Side chains at the interface of a nanobody and a MoaD/ThiS family protein

The starting design was a nanobody that sat with all three CDR loops and part of its framework against a MoaD/ThiS family protein from Chloroflexota. Every structure and every shift in binding described here came from prediction, with nothing measured.

The target sequence: MATVRIPSPLRRYTNGQSKVESSGASVNEIIESLEAQYPGVKARLCDDSGQIKRYVNVFVNDEEIRTLQGGDTPVGDKDEVSIIPAMAGGQS

The starting nanobody, numbered sequentially rather than by an antibody scheme: EVQVVESGGGLVQPGGSLRLSCAASGFSFSFSSVIIGWYRQAPGNQHERVAIIDEDGLTIYPDSVKGRFTISRDNAKNTGYLQMNSLKSEDTAVYYCATKRADEPLDSVDYWGQGTQVTVSS

Modelled complex:
Amino acid sequence: MATVRIPSPLRRYTNGQSKVESSGASVNEIIESLEAQYPGVKARLCDDSGQIKRYVNVFVNDEEIRTLQGGDTPVGDKDEVSIIPAMAGGQS
Amino acid sequence: EVQVVESGGGLVQPGGSLRLSCAASGFSFSFSSVIIGWYRQAPGNQHERVAIIDEDGLTIYPDSVKGRFTISRDNAKNTGYLQMNSLKSEDTAVYYCATKRADEPLDSVDYWGQGTQVTVSS
């Protein structure tokens, strides 16, 4: 199982936990498993189509998934998935 | 009223070091709830995230700076820092500090400074 780091504003959905374990071979599967354990958490991360919201960044280890395969980015058992609210991107 | 001001930039030789500071003021909430990011932009390029430190002290670095840059924070001084070691010419850019409250909804406003120039040249 991978470790998922939960940002503080979402910890009310994970029983106050800052780190939880979740199973899945991809970021999308990790999020589905996380929702199964903590109902309501997916609605804070994904839009109605199931895509990760633009103001949510997800990192597998230190790599932001939008520079990789997005929700299809592979996740291994030793990987750490970090969820961090996105900055708006400087000068834009 | 919220202000974010970077400082510590300058001219340095390859292999040198710089420490950038990000002084924040005017928040109506505790700085301990703030996520701090450092970004850089060279002419002709899009901005690049070079470090993030979240409200719990979790740090994230891209491979381009990992092992050379260290982000840190001093919540008592409302200040973030970026220690840049082993600087290379490709690190030349304007460096910006960005701050955001870790709060729900996650699309809250973020605050950026005006930037500080870092030039690495032999």

The binder's Ile35, Tyr39, Ala98, Lys100 and Asp110 gathered around target Met87. In CDR3, Leu106 lay against target Pro9, Leu10, Tyr55 and Pro85, while Glu104 paired with target Arg12 and Arg44. CDR2 brought Glu55 and Asp56 to target Ser8 and Arg11, and Ile60 to target Phe59, Asp62 and Ile84. Each trial was built on, and compared with, the best design so far, called the reference. Changes were carried forward only when they improved on it.

The first trial was p.Lys100His, and computed binding went down sharply. The lysine had rested on target Pro85 and Met87 and hydrogen-bonded to the backbone of Ala86. The variant could not be placed reliably, perhaps because a shorter, mostly uncharged ring cannot match the reach of lysine.

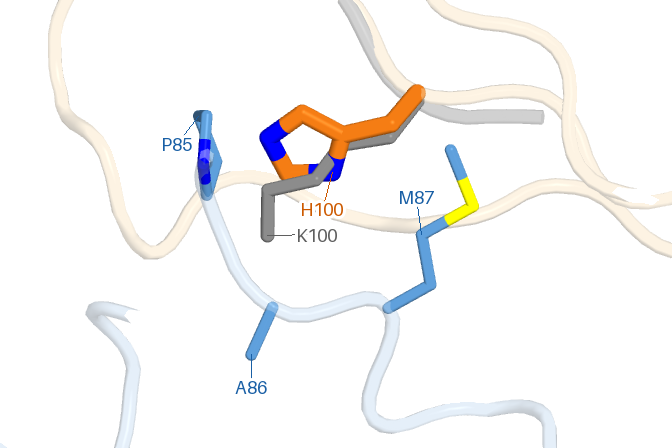
The p.Lys100His change beside target Pro85, Ala86 and Met87, with the old side chain gray, the new one orange and target residues blue. Dashes in these pictures mark polar contacts in a single prediction; only those that persist from model to model count as bonds in the text.

Next, p.Asp56Glu/p.Ile60Phe/p.Thr99Tyr gave lower predicted affinity. Glu56 reached target Arg5 as well as Arg11, Phe60 traded target Asp62 for Ser82, and position 99 stayed at the margin. Elsewhere, binder Glu55 and Lys100 lost their hydrogen bonds to the target backbone, which may have outweighed the added salt bridge.

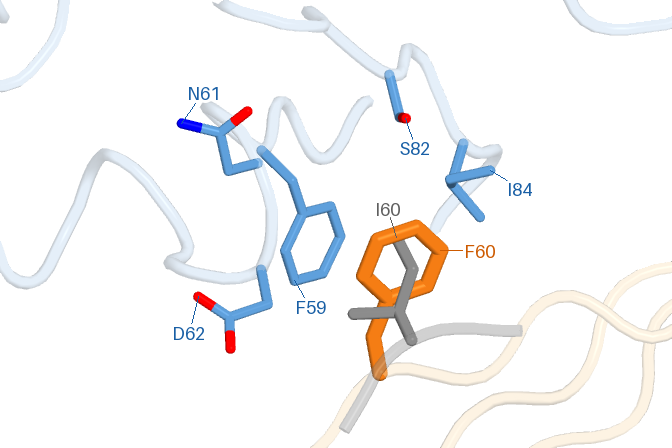
The p.Ile60Phe change near target Phe59, Asp62, Ser82 and Ile84.

With p.Ala102Val, computed binding stayed about level. Valine leaned on target Pro9 just as alanine had, so its extra methyl groups apparently found little to do.

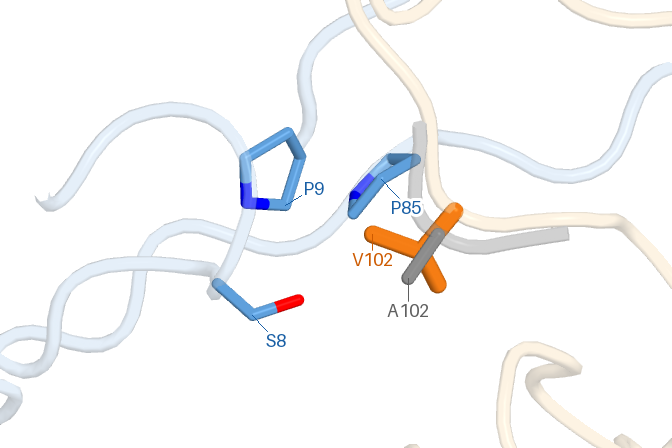
The p.Ala102Val change near target Ser8, Pro9 and Pro85.

The variant p.Ile35Leu/p.Glu55Asp/p.Asp107Ser was expected to be a weaker binder. Leu35 gave up target Ile84, while Ser107 stayed on target Tyr55. Asp55, a carbon shorter than glutamate, held the side chain of target Ser8 but no longer its backbone. The cost could not be assigned to any one change.

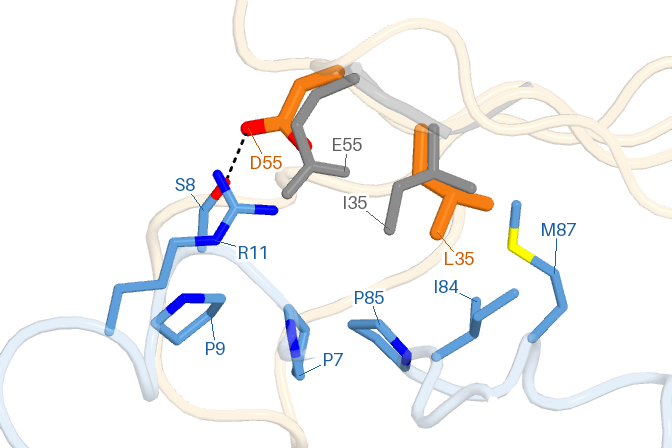
The p.Ile35Leu/p.Glu55Asp changes with target Ser8, Ile84, Pro85 and Met87.

For p.Glu55Ser/p.Ile60Val/p.Asp107Phe, predicted affinity was far lower. The original residues had met target Ser8, the patch around Phe59, and Tyr55, respectively. No dependable model of the new complex emerged to explain the drop.

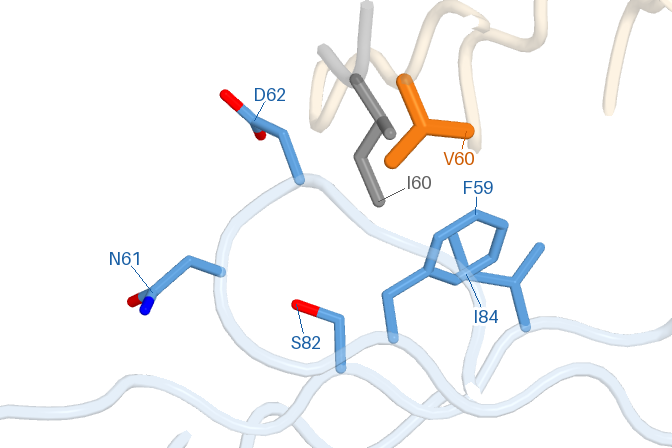
The p.Ile60Val change near target Phe59, Asp62 and Ile84.

Then came p.Tyr61Trp/p.Leu106Thr, and computed binding went down steeply. Position 61 only grazed target Asp62, before and after. Leucine at 106 had covered target Pro9, Leu10, Tyr55 and Pro85, whereas the small, polar threonine made no lasting contact. Uncovering that hydrophobic patch was the likelier cause.

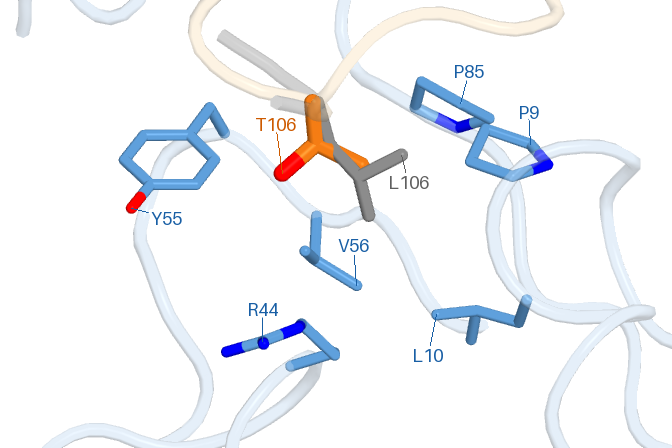
The p.Leu106Thr change among target Pro9, Leu10, Tyr55 and Pro85.

The pair p.Ile60Arg/p.Glu104Asp left predicted affinity essentially unchanged. Arg60 formed salt bridges with target Asp62 and Glu80 but left Ile84. Asp104 kept the glutamate's polar partners and added packing on target Pro9, Leu10 and Arg44. More contacts brought no benefit, possibly because charged groups must shed water to pair up.

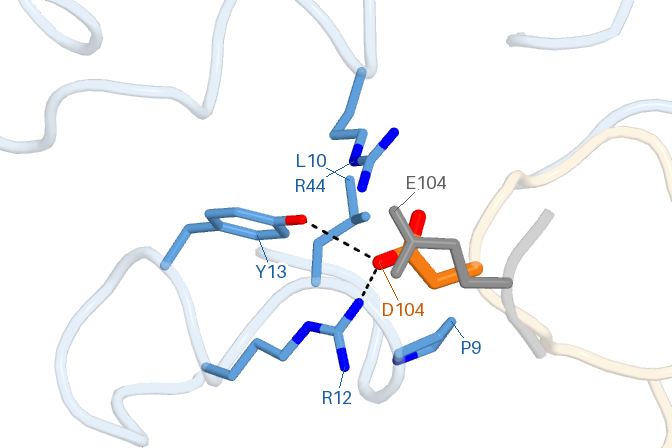
The p.Glu104Asp change with target Pro9, Arg12, Tyr13 and Arg44.

With p.Val109Pro/p.Asp110Tyr, computed binding went up. Asp110 had touched target Met87 and Ala88; the tyrosine lay along Pro85, Ala86 and Met87 and hydrogen-bonded to the Pro85 backbone. A broad ring with a polar tip plausibly suits this mix of nonpolar side chains and exposed backbone. Pro109 stayed off the target but may have stiffened the loop, and binder Asp54 and Glu55 gained salt bridges to target Arg5 and Arg11, respectively. Both changes entered the reference.

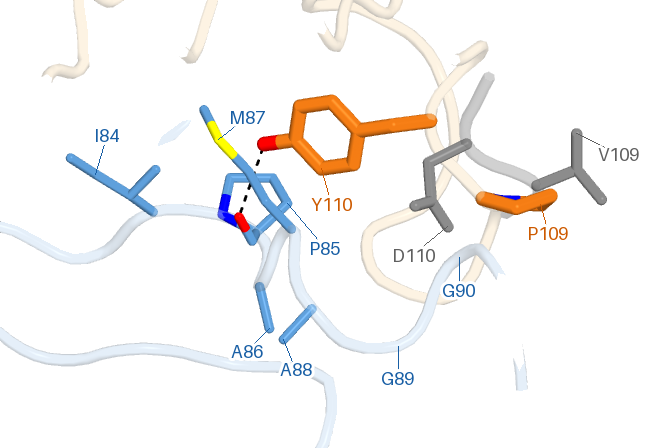
The p.Val109Pro/p.Asp110Tyr changes along target Ile84 to Gly90.

The variant p.Asp54Tyr/p.Asp56Asn was expected to be a much weaker binder. It removed the acids paired with target Arg5 and Arg11, and its position on the target became uncertain. Losing both charges beside these arginines may have been too much, or the tyrosine may not have fitted.

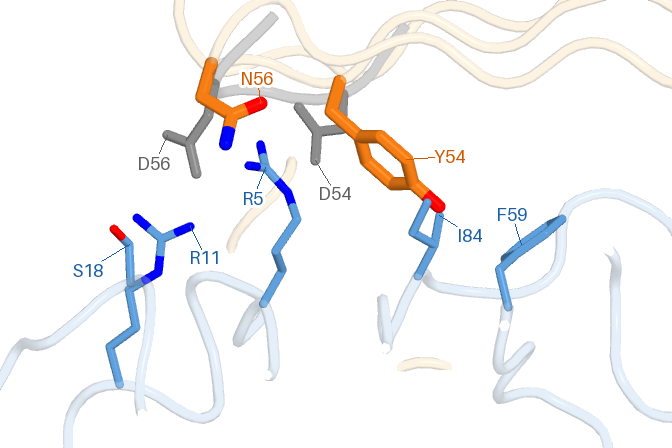
The p.Asp54Tyr/p.Asp56Asn changes, laid onto the reference's pose, near target Arg5 and Arg11.

After p.Ile36Thr/p.Tyr110Ile, predicted affinity was lower. Ile36 had only brushed target Met87, so it had little contact to lose. Ile110 kept Met87 but lost the tyrosine's hold on target Pro85 and Ala86, the more probable source of the decline.

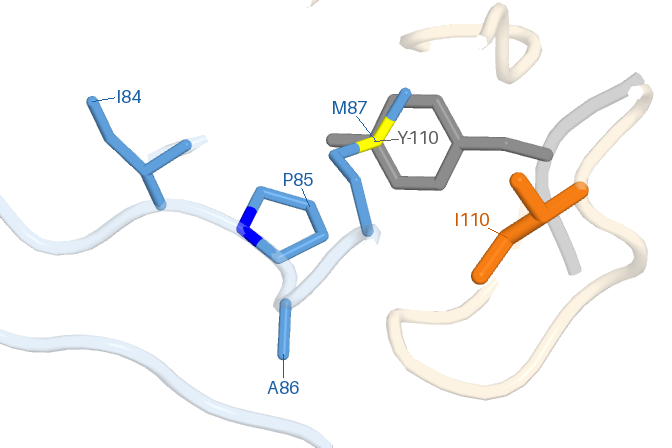
The p.Tyr110Ile change beside target Pro85, Ala86 and Met87.

The trial of p.Ile52Val/p.Leu106Trp/p.Asp107Phe sent computed binding far down. Val52 touched target Ile84 in place of Phe59, Phe107 stayed on target Tyr55, and Trp106 reached beyond the leucine's patch to target Val56 and Ile83. Binder Asp54 lost its salt bridge to target Arg5. The contacts hardly explained so large a fall, though two adjacent large rings may have strained the fit.

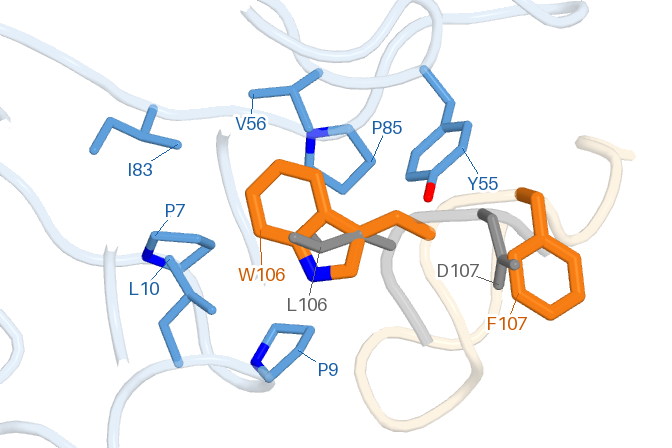
The p.Leu106Trp/p.Asp107Phe changes among target Leu10, Tyr55, Val56, Ile83 and Pro85.

A single change, p.Leu58Tyr, gave higher predicted affinity. Tyrosine kept the leucine's contact with target Arg5 and extended to Glu80, while the backbone of binder Tyr61 gained a hydrogen bond to target Asp62. In this setting, the longer side chain may have helped seat CDR2 against the target's strands. Tyr58 was carried forward.

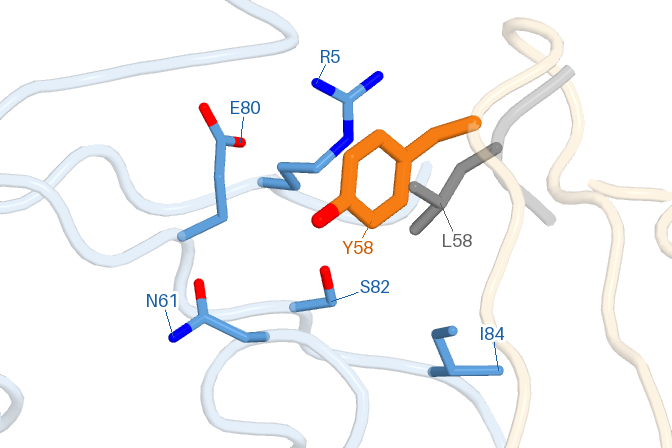
The p.Leu58Tyr change near target Arg5 and Glu80.

With p.Glu55Asp/p.Arg101Asp/p.Ser108Gly, computed binding went down a long way. Asp55 still bonded to the side chain of target Ser8 but lost its backbone and the salt bridge to Arg11. Positions 101 and 108 had no persistent target contact in either form. Binder Tyr110 also lost its hydrogen bond to target Pro85, so the disturbance seemed to extend beyond the shortened acid.

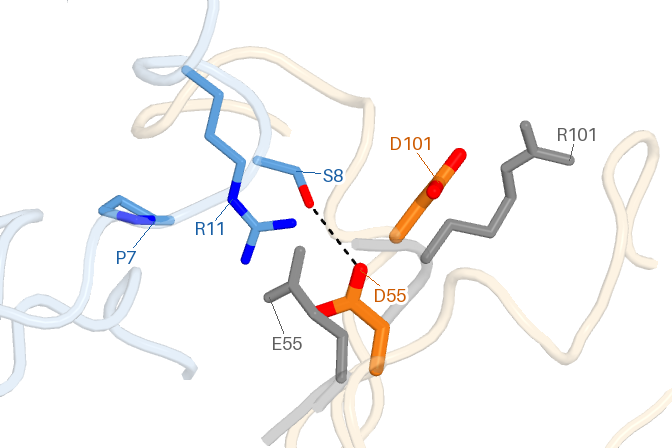
The p.Glu55Asp/p.Arg101Asp changes with target Pro7, Ser8 and Arg11.

On its own, p.Tyr110Leu made predicted affinity far lower. Leucine touched only target Met87, giving up Pro85, Ala86 and the backbone hydrogen bond. This isolated the value of the tyrosine and suggested that hydrophobicity alone was not enough here.

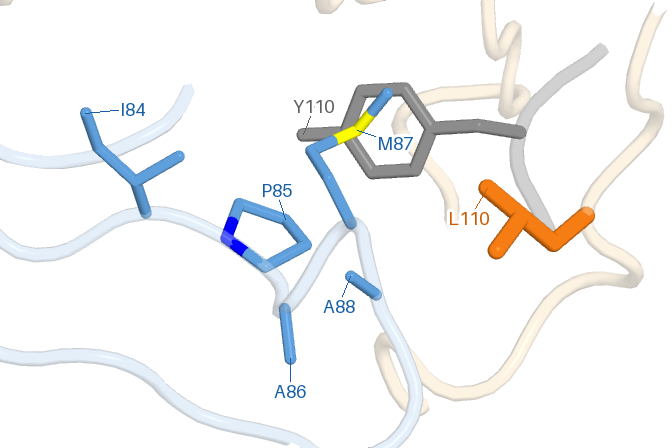
The p.Tyr110Leu change along target Ile84 to Ala88.

The variant p.Glu55Asp/p.Asp56Leu was expected to be a weaker binder. Asp55 kept the salt bridge to target Arg11 but lost Ser8, and Leu56 lay against Arg11 with no charge to offer. Binder Tyr110 also came away from target Pro85. Aspartate at 55 had again accompanied a decline, although never as a lone change.

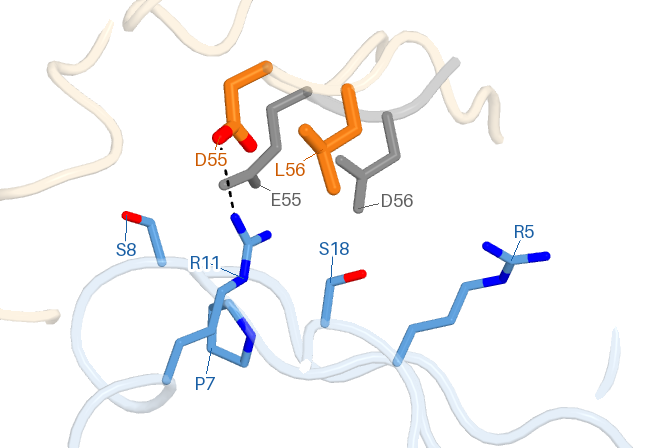
The p.Glu55Asp/p.Asp56Leu changes near target Ser8 and Arg11.

For p.Asp56Leu/p.Arg101Asp/p.Ser108Gly, computed binding went up. Leu56 only skimmed target Arg11 and Ser18, and the other two stayed off the target. Binder Ile35 and Ile60 regained target Met87 and Ile84, and Tyr58 hydrogen-bonded to target Glu80, although Glu55 let go of target Ser8. The benefit was probably indirect, through loop shape or overall charge. All three changes joined the reference. Each had previously appeared in a losing variant with Asp55, which strengthened the case for glutamate there.

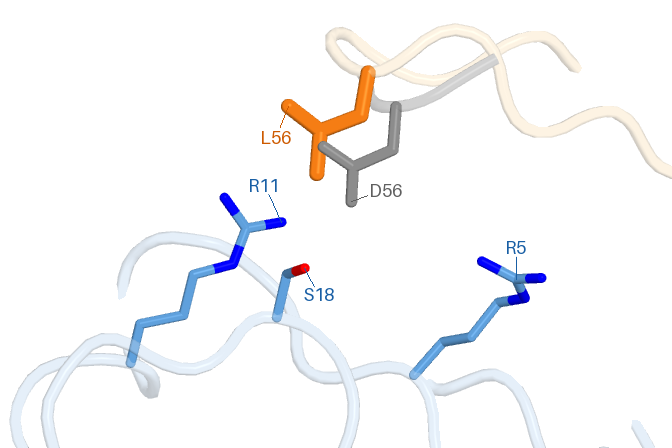
The p.Asp56Leu change near target Arg5, Arg11 and Ser18.

Next, p.Glu104Leu/p.Tyr110Trp lowered predicted affinity. Position 104 was by now peripheral, just brushing target Pro9 with either side chain. In the reference, Tyr110 had shifted to target Met87, Ala88 and Gln91, bonding to the Gly89 backbone. Tryptophan sat instead on Pro85, Ala86 and Met87, and binder Ile35, Lys100 and Trp112 lost contacts with that methionine. The larger ring may have displaced them.

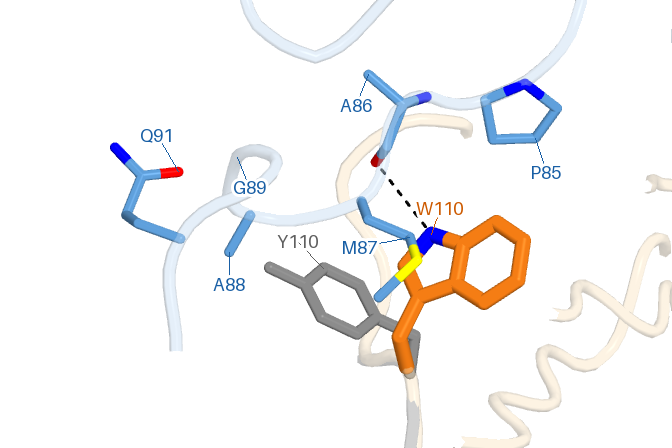
The p.Tyr110Trp change with target Pro85 to Gly89 and Gln91.

The reversal p.Tyr58Leu left computed binding about the same. Leucine still rested on target Arg5 but could not hydrogen-bond to Glu80. That bond apparently added little, and the tyrosine's earlier advantage seemed to depend on its surroundings. The reference kept Tyr58.

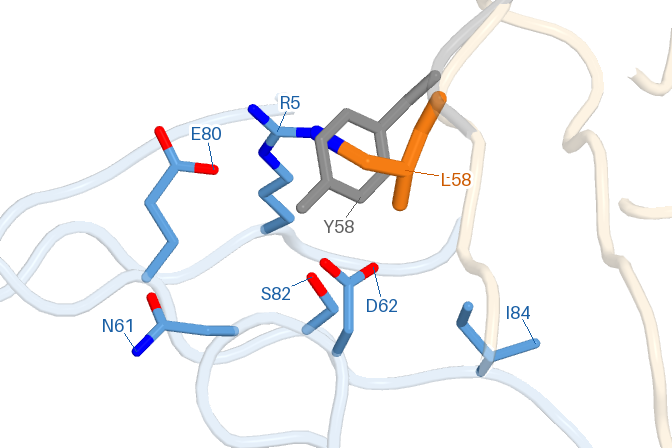
The p.Tyr58Leu change near target Arg5 and Glu80.

With p.Lys100Arg/p.Gly108Asn/p.Tyr110Ser, predicted affinity was much lower. Arg100 preserved the packing on target Pro85 and Met87, and Asn108 stayed clear of the target. Ser110 held only Met87, through packing and a backbone hydrogen bond, and gave up Ala88, Gly89 and Gln91. Loss of the ring was the likeliest cause, given the other replacements at 110.

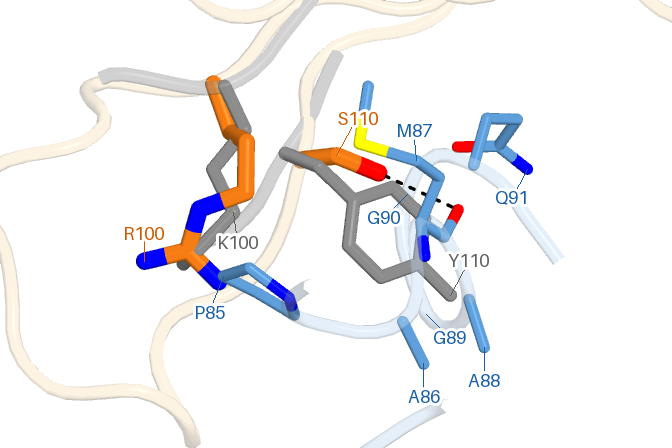
The p.Lys100Arg/p.Tyr110Ser changes along target Pro85 to Gln91.

The best design overall was therefore p.Asp56Leu/p.Leu58Tyr/p.Arg101Asp/p.Ser108Gly/p.Val109Pro/p.Asp110Tyr. It was expected to be a far stronger binder than the start, and its interface was modelled with confidence.

Its sequence: EVQVVESGGGLVQPGGSLRLSCAASGFSFSFSSVIIGWYRQAPGNQHERVAIIDELGYTIYPDSVKGRFTISRDNAKNTGYLQMNSLKSEDTAVYYCATKDADEPLDGPYYWGQGTQVTVSS

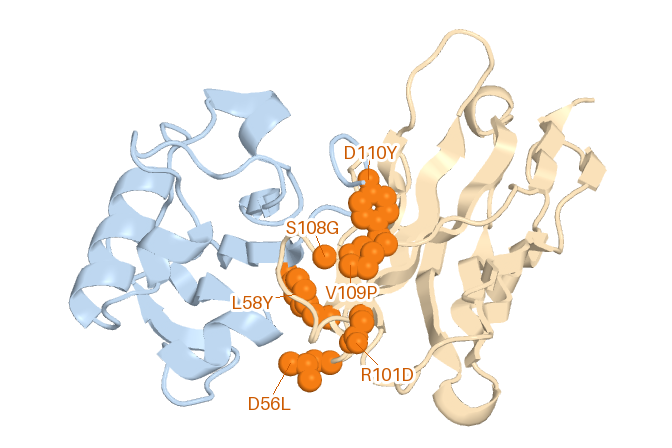
The whole final complex, with the target pale blue, the binder pale orange and the side chains that differ from the start as orange spheres.

Taken together, the predictions favored a binder that enclosed the target's stretch from Pro85 to Gln91, using Ile35, Lys100, Trp112 and especially a tyrosine at 110, which offered both a flat surface and a hydrogen bond. They favored a medium-sized hydrophobic residue, Leu106, on the patch formed by target Leu10, Tyr55 and Pro85. In CDR2 they favored the long acid Glu55 facing target Arg11, tyrosine or leucine at 58 against target Arg5, and Ile60 on target Phe59, where arginine also seemed tolerated.

The clearest things to avoid were histidine at 100 and leucine at 110, each tested alone. From combined changes, the predictions also argued against other replacements of Tyr110, threonine or tryptophan at 106, a shorter side chain at 55, and removing the acids at 54 and 56 together. Extra salt bridges or bulk did not reliably raise computed binding, and a close fit around target Pro85 and Met87 appeared to matter more.